Engineer: The target is threonylcarbamoyl-AMP synthase, with sequence MTPPAVSSGDDLAQAVDALRRGGVVAYPTEAVFGLGCDPHDHAAFARLFALKQRPPTQGVLLIGAEFAHVAPYIDLAATPASALERARASWPGPHTWIFPRAVDVPEWIAGGHAGIALRVTAHPPAAALCRAFGGALVSTSANRHGEPPARRSEDVQHAFPTGIDAILNGETGGLERPTPIRDAITGESVRS

The starting minibinder is MKKQKLSPSRFKLTKKFIEAVVKDEELKEKLLKAYEKGDYDEMEKLMPKLEEELDKYIDEIKKR

Structure prediction before any mutation:
């Protein structure tokens, strides 16, 4: 039996409850459905990447609805003013930037990298989830390694028949491709 | 939303951030209490003031 689709005004509350229980939640983003969890819940993080059958060696994206949701993960002193201005001018929006990471970012979300990938989303269901959760969420495409990412709630259920604790229903934002990732300091695109 | 304590990792990161960014002592105390207890409704209520302090902090550390 699949978990019931989140289908009412309480969809959001159920997704947030799942996140707080250490669950993995699927939700629509700008281009595709993402999988998310509390970035500070190591067990939830491990379950998320076990579902994807892919180690998180490249680090992960954290998504928020307000700059203050993601700012704690940035080494603000080490980040040039021009880099902050460039990223913040693009936000809220479908733009992901890599910043120098703050010292106390958990090792598992840093993936052995000095930087951290962040986005302040304008996509209403994703933003609402972050606000109701009260902070940044892990965001990664809702697919197993090598498979196309889910673009609809039904695609999520097909790709992950078990292991998803809630699905926040809604539409993706209509972007054809996942958003590019750029280095905030250099402005240059990073490999996809 | 129900109050739930933040994990030690989240509280450590958040506390360091608030202590560095927020100059208003009353606001700082309210934010730290809200984060420590996981009072997410209070955190959301305080978000506009936190954003304001964050903007001021960034301006300050980037001026010489």
């Amino acid at each position: 039996m699949t978990p019931p689709a989140v289908s009412s005004g309480d969809d959001l509350a159920q997704a947030v409850d799942a996140l707080r229980r250490g669950g993995v939640v699927a939700y629509p983003t700008e281009a595709v459905f993402g999988l998310g969890c509390d970035p500070h819940d190591h067990a939830a993080f491990a379950r998320l990447f076990a579902l994807k059958q892919r180690p998180p060696t490249q680090g992960v994206l954290l998504i928020g609805a307000e700059f203050a949701h993601v700012a704690p993960y940035i080494d603000l002193a080490a980040t040039p003013a021009s880099a902050l201005e460039r990223a913040r001018a693009s936000w809220p929006g479908p733009h992901t930037w890599i910043f120098p990471r703050a010292v106390d970012v958990p090792e598992w979300i840093a993936g052995g990298h000095a930087g951290i990938a962040l986005r302040v989303t304008a996509h209403p269901p994703a933003a609402a989830l972050c606000r109701a959760f009260g902070g940044a969420l892990v965001s990664t495409s809702a697919n197993r390694h090598g498979e196309p990412p889910a673009r609809r709630s039904e695609d999520v259920q097909h790709a992950f028949p078990t292991g998803i604790d809630a699905i926040l229903n809604g539409e993706t934002g209509g972007l054809e491709r996942p958003t590019p990732i750029r280095d905030a300091i250099t402005g240059e695109s990073v490999r996809s | 939303m129900k109050k739930q304590k933040l994990s030690p990792s989240r509280f450590k990161l958040t506390k360091k951030f608030i202590e560095a960014v927020v100059k208003d002592e009353e606001l700082k105390e309210k934010l730290l209490k809200a984060y420590e207890k996981g009072d997410y409704d209070e955190m959301e209520k305080l978000m506009p003031k936190l954003e304001e302090e964050l903007d001021k902090y960034i301006d300050e550390i980037k001026k010489r």

Analyst: All structures and binding effects here are computed, and none is measured.

Engineer: If the binder acquires F17W/I61K, which direction does binding move?

Analyst: Upward, by prediction, so this mutant becomes the parent sequence. W17 keeps the ring contacts with target A71 and P72 and adds A68 and L76. Where I61 only rests against target L76, K61 hydrogen-bonds to the L76 and T79 backbones and lies along P80, A81 and L84. Either swap could be responsible.

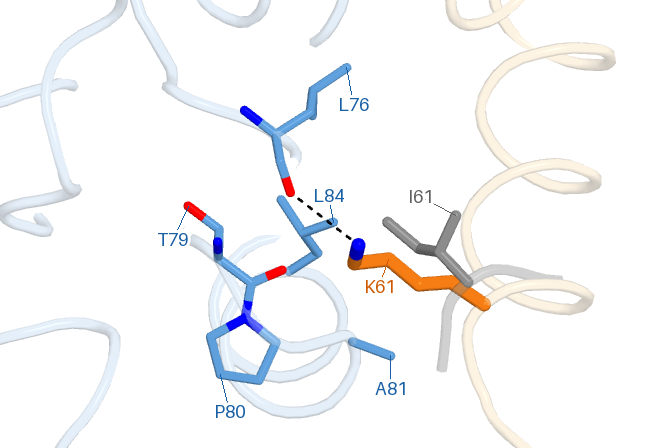
I61K near target L76, T79, P80, A81 and L84, with the old side chain gray, the new orange and target residues blue. These views use one predicted model apiece and draw its polar contacts as dashes; the discussion ignores those that don't recur across predictions.

Engineer: After E51V, does the binder attach better?

Analyst: No, it is predicted to attach less well. Despite sitting near the target's acidic E66, E51 in helix 3 hydrogen-bonds to the backbone of target F67 and A68. Valine's side chain cannot, and only grazes target R88. Binder L50 also leaves A68, so local fit probably suffers too.

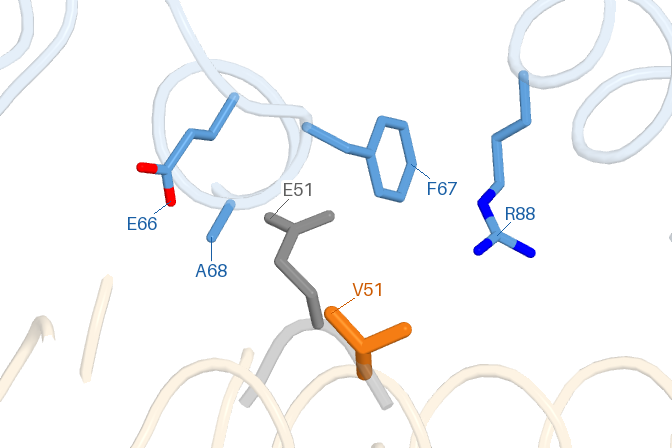
E51V with target E66, F67, A68 and R88.

Engineer: Does M47H strengthen binding?

Analyst: No, predicted binding stays about the same, so the parent stands. Methionine lies against target E66 and A68; histidine keeps A68 and hydrogen-bonds to E66. That bond may offset the loss of binder E51's backbone bonds, which are evidently not indispensable.

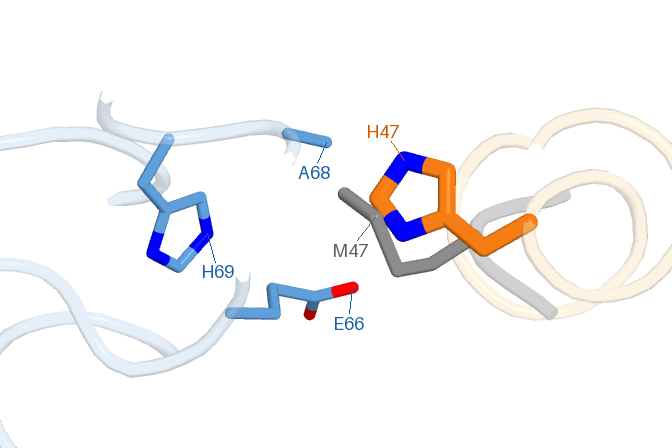
M47H with target E66, A68 and H69.

Engineer: Is binding preserved in L13D/L54I?

Analyst: No, the prediction drops sharply. L13 in helix 1 nestles against target Y73, D104 and V105, whereas aspartate gives up that packing and puts a negative charge beside D104. Position 54 keeps target F67 and adds R88. L13D is the likelier cause, though it isn't isolated.

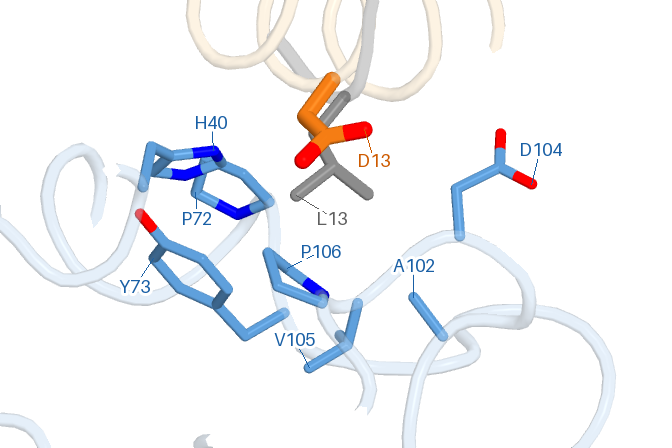
L13D with target H40, P72, Y73, D104 and V105.

Engineer: Does D55N damage the interface?

Analyst: No, it likely benefits binding, and this becomes the parent. D55's salt bridge with target R88 gives way to hydrogen bonds with the same arginine, one involving backbone. Binder M43 also gains contact with target G134. A neutral amide may fit here better than a charge.

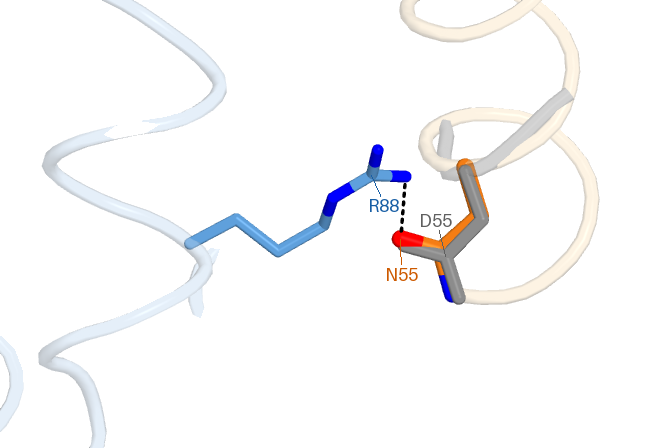
D55N with target R88.

Engineer: Following Y57V/K62N, how does the binder compare with the parent?

Analyst: It is predicted to bind worse. Valine no longer reaches target L76 as Y57 does, and binder W17 loses L76 too. N62 merely brushes target A81 and E85, dropping K62's salt bridge to E85. Which loss matters, if any, is unresolved.

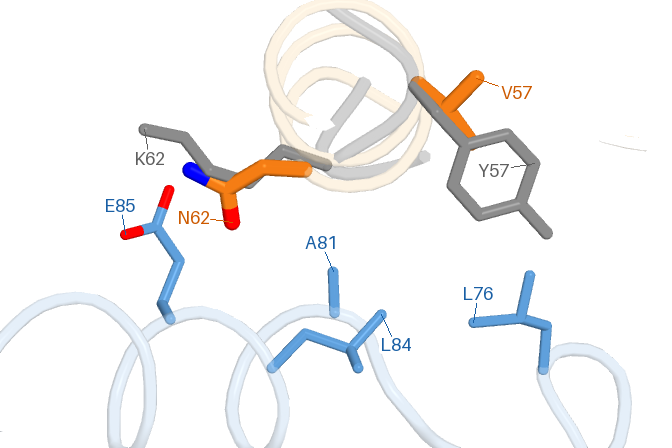
K62N and Y57V with target L76, A81, L84 and E85.

Engineer: With M43K/I58F, which way does binding go?

Analyst: Downward, most likely. K43 retains little of methionine's contact with target G134. F58 keeps isoleucine's contacts with target F67, L84 and R88 but loses E85. Binder W17 and M47 also shed contacts, suggesting that the ring or the new charge shifts how the binder sits.

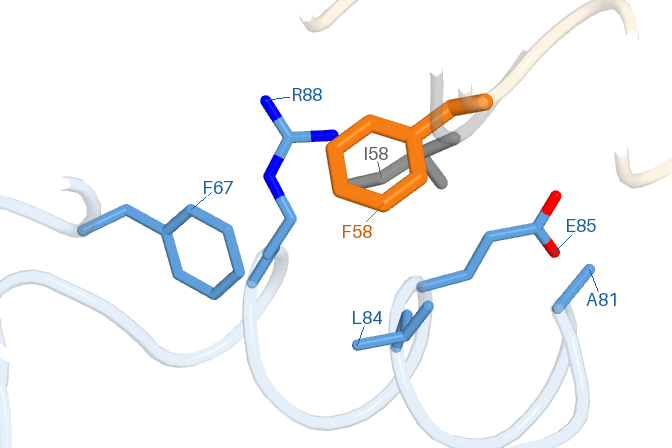
I58F with target F67, L84, E85 and R88.

Engineer: Does the binder attach better after W17F/K62A?

Analyst: Yes, according to the prediction, making this the parent. The restored phenylalanine covers the same target residues as tryptophan: A68, A71, P72 and L76. A62 gives up the salt bridge to target E85, so that bridge looks dispensable. The contacts don't explain the gain, though alanine generally favors helices.

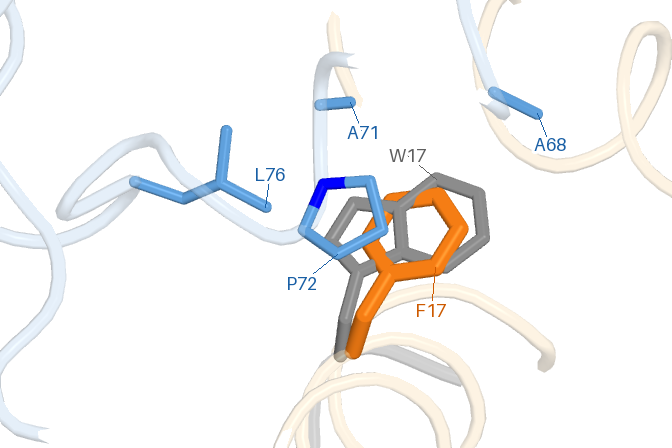
W17F with target A68, A71, P72 and L76.

Engineer: Does Y57E strengthen binding?

Analyst: No, computed binding is about level, and the parent stays. Tyrosine leans on target L76, while glutamate finds no lasting partner. That contact appears optional, perhaps because binder F17 and K61 also engage L76.

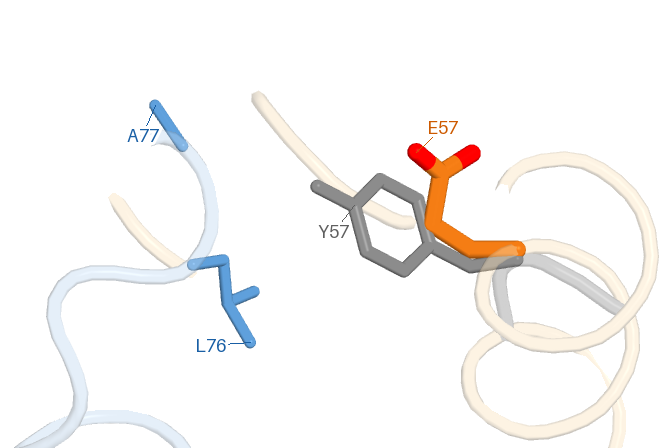
Y57E with target L76 and A77.

Engineer: Is binding preserved in M43P/I58W?

Analyst: No, predicted binding is greatly reduced. P43 loses target G134, and proline tends to distort helices. W58 adds target L76 to isoleucine's F67, L84 and R88, but binder N55 loses its backbone bond with R88. Helix distortion, excess bulk or both could be responsible.

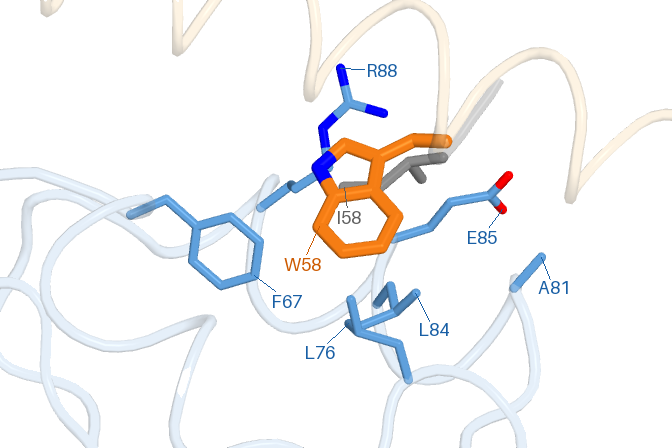
I58W with target F67, L76, L84 and R88.

Engineer: Does Y57F/K61L damage the interface?

Analyst: Yes, binding likely suffers badly. F57 still meets target L76. Leucine at 61 keeps only target A81, losing lysine's bond to the L76 backbone and its contacts with P80 and L84. Farther away, binder R10 loses target D38, F133 and A136. Since position 57 tolerates glutamate, K61L is the stronger suspect.

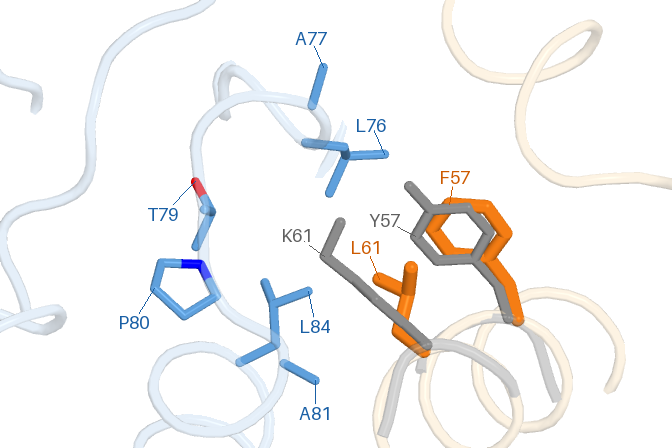
K61L and Y57F with target L76, P80, A81 and L84.

Engineer: How does K2Y/R10Q compare with the parent?

Analyst: It is predicted to bind comparably and isn't carried forward. Neither residue at loop position 2 holds the target. Q10 keeps arginine's packing and backbone bond with target H40 but loses the D38 salt bridge and the F133 and A136 contacts. Those seem expendable, which further implicates K61L in the previous mutant.

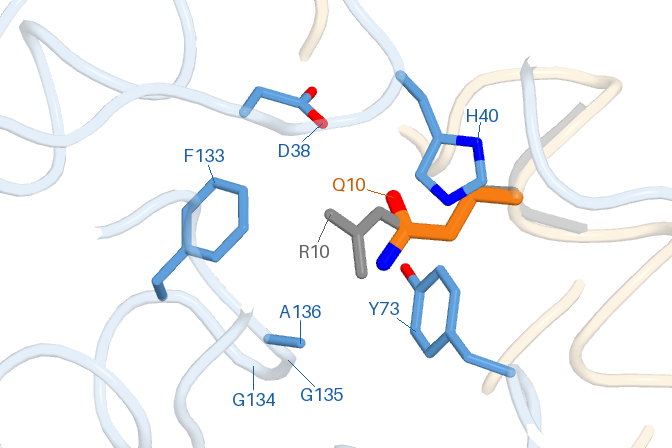
R10Q with target D38, H40, F133 and A136.

Engineer: If the parent acquires K16N/F17G, where does binding move?

Analyst: Steeply downward in the prediction. The mutant can't be placed reliably on the target, so its contacts are unknown. Asparagine lacks the charge for K16's salt bridge with target D104. Glycine removes the ring covering target A68, A71, P72 and L76, and may loosen helix 1. Their shares can't be separated.

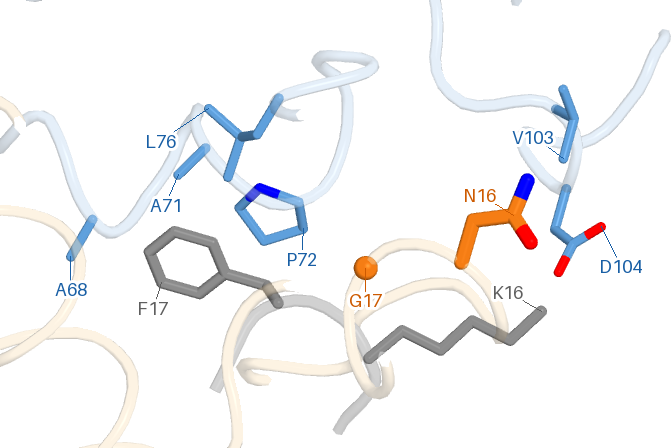
F17G and K16N with target A68, A71, P72, L76 and D104.

Engineer: After S9T/Y57V, does the binder attach better?

Analyst: No, it is expected to attach about as before, leaving the parent unchanged. Threonine keeps serine's hydrogen bond to target H40, presumably through its hydroxyl, and adds contact with P106. V57 again loses target L76. That hints that K62N drives the Y57V/K62N decline, although the parents differ.

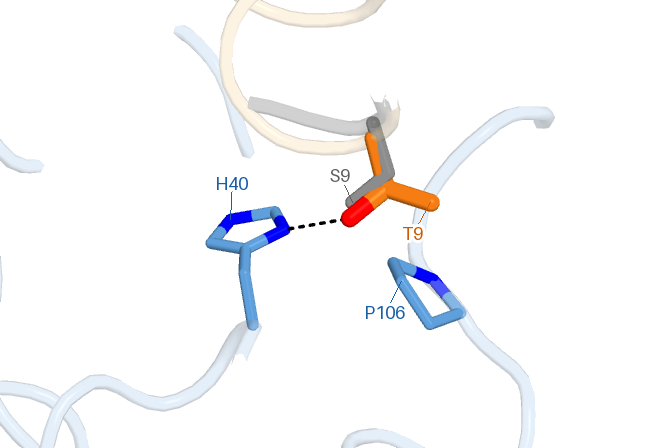
S9T with target H40 and P106.

Engineer: Does K16R/L50M strengthen binding?

Analyst: No, modelled binding hardly changes, so neither swap is kept. R16 retains the salt bridge to target D104 and adds a bond to the P72 backbone, while binder K12 loses D104, possibly cancelling any gain. M50 rests on target A68 as leucine does.

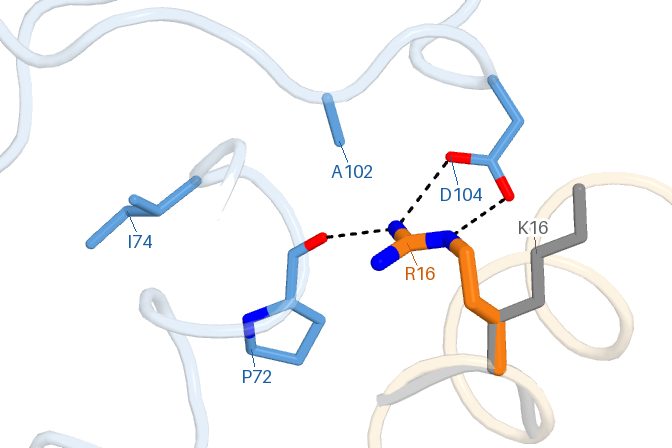
K16R with target P72 and D104.

Engineer: Is binding preserved in L50G/A62P?

Analyst: No, it is predicted to fall a long way. G50 loses leucine's contact with target A68, while P62, like alanine, scarcely meets the target. Binder F17, M47 and K61 each lose a contact too. Glycine and proline both destabilize helices, so a disturbed helix 3 is a plausible cause.

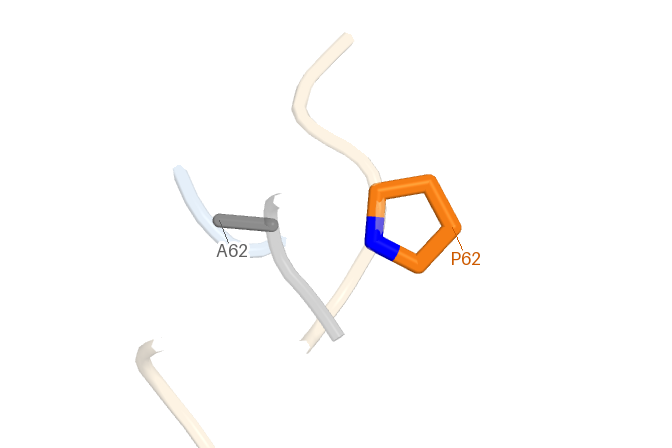
A62P, with no target residue close enough to be drawn.

Engineer: Which design comes out best?

Analyst: The parent carrying D55N/I61K/K62A, with F17 restored. It is predicted to bind far better than the start, with a confidently modelled interface: MKKQKLSPSRFKLTKKFIEAVVKDEELKEKLLKAYEKGDYDEMEKLMPKLEEELNKYIDEKAKR

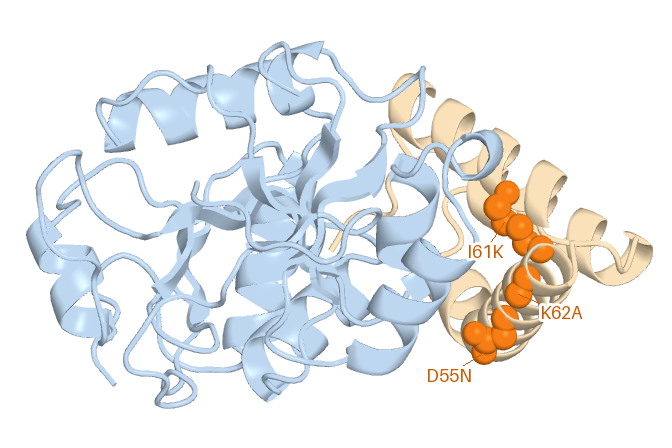
The final complex, with the target pale blue, the binder pale orange and side chains that differ from the start as orange spheres.

Engineer: What does this target want from a binder?

Analyst: The predictions favor nonpolar packing bordered by hydrogen bonds, though many preferences come from paired swaps. In binder helix 1, they favor an aromatic ring at 17 over target A68, A71, P72 and L76, leucine at 13 against Y73, and a positive side chain at 16 for D104.

In binder helix 3, they favor glutamate over valine at 51 beside the target's F67 and A68 backbone, and asparagine at 55 for R88. They also favor isoleucine at 58 against target F67 and L84, and lysine at 61 reaching the L76 backbone. Alanine suffices at 62, and binder positions 2, 9, 10 and 57 tolerate some change.

They disfavor a negative charge at binder position 13 beside target D104, bulky rings at 58, leucine at 61, and glycine or proline in the contacting helices.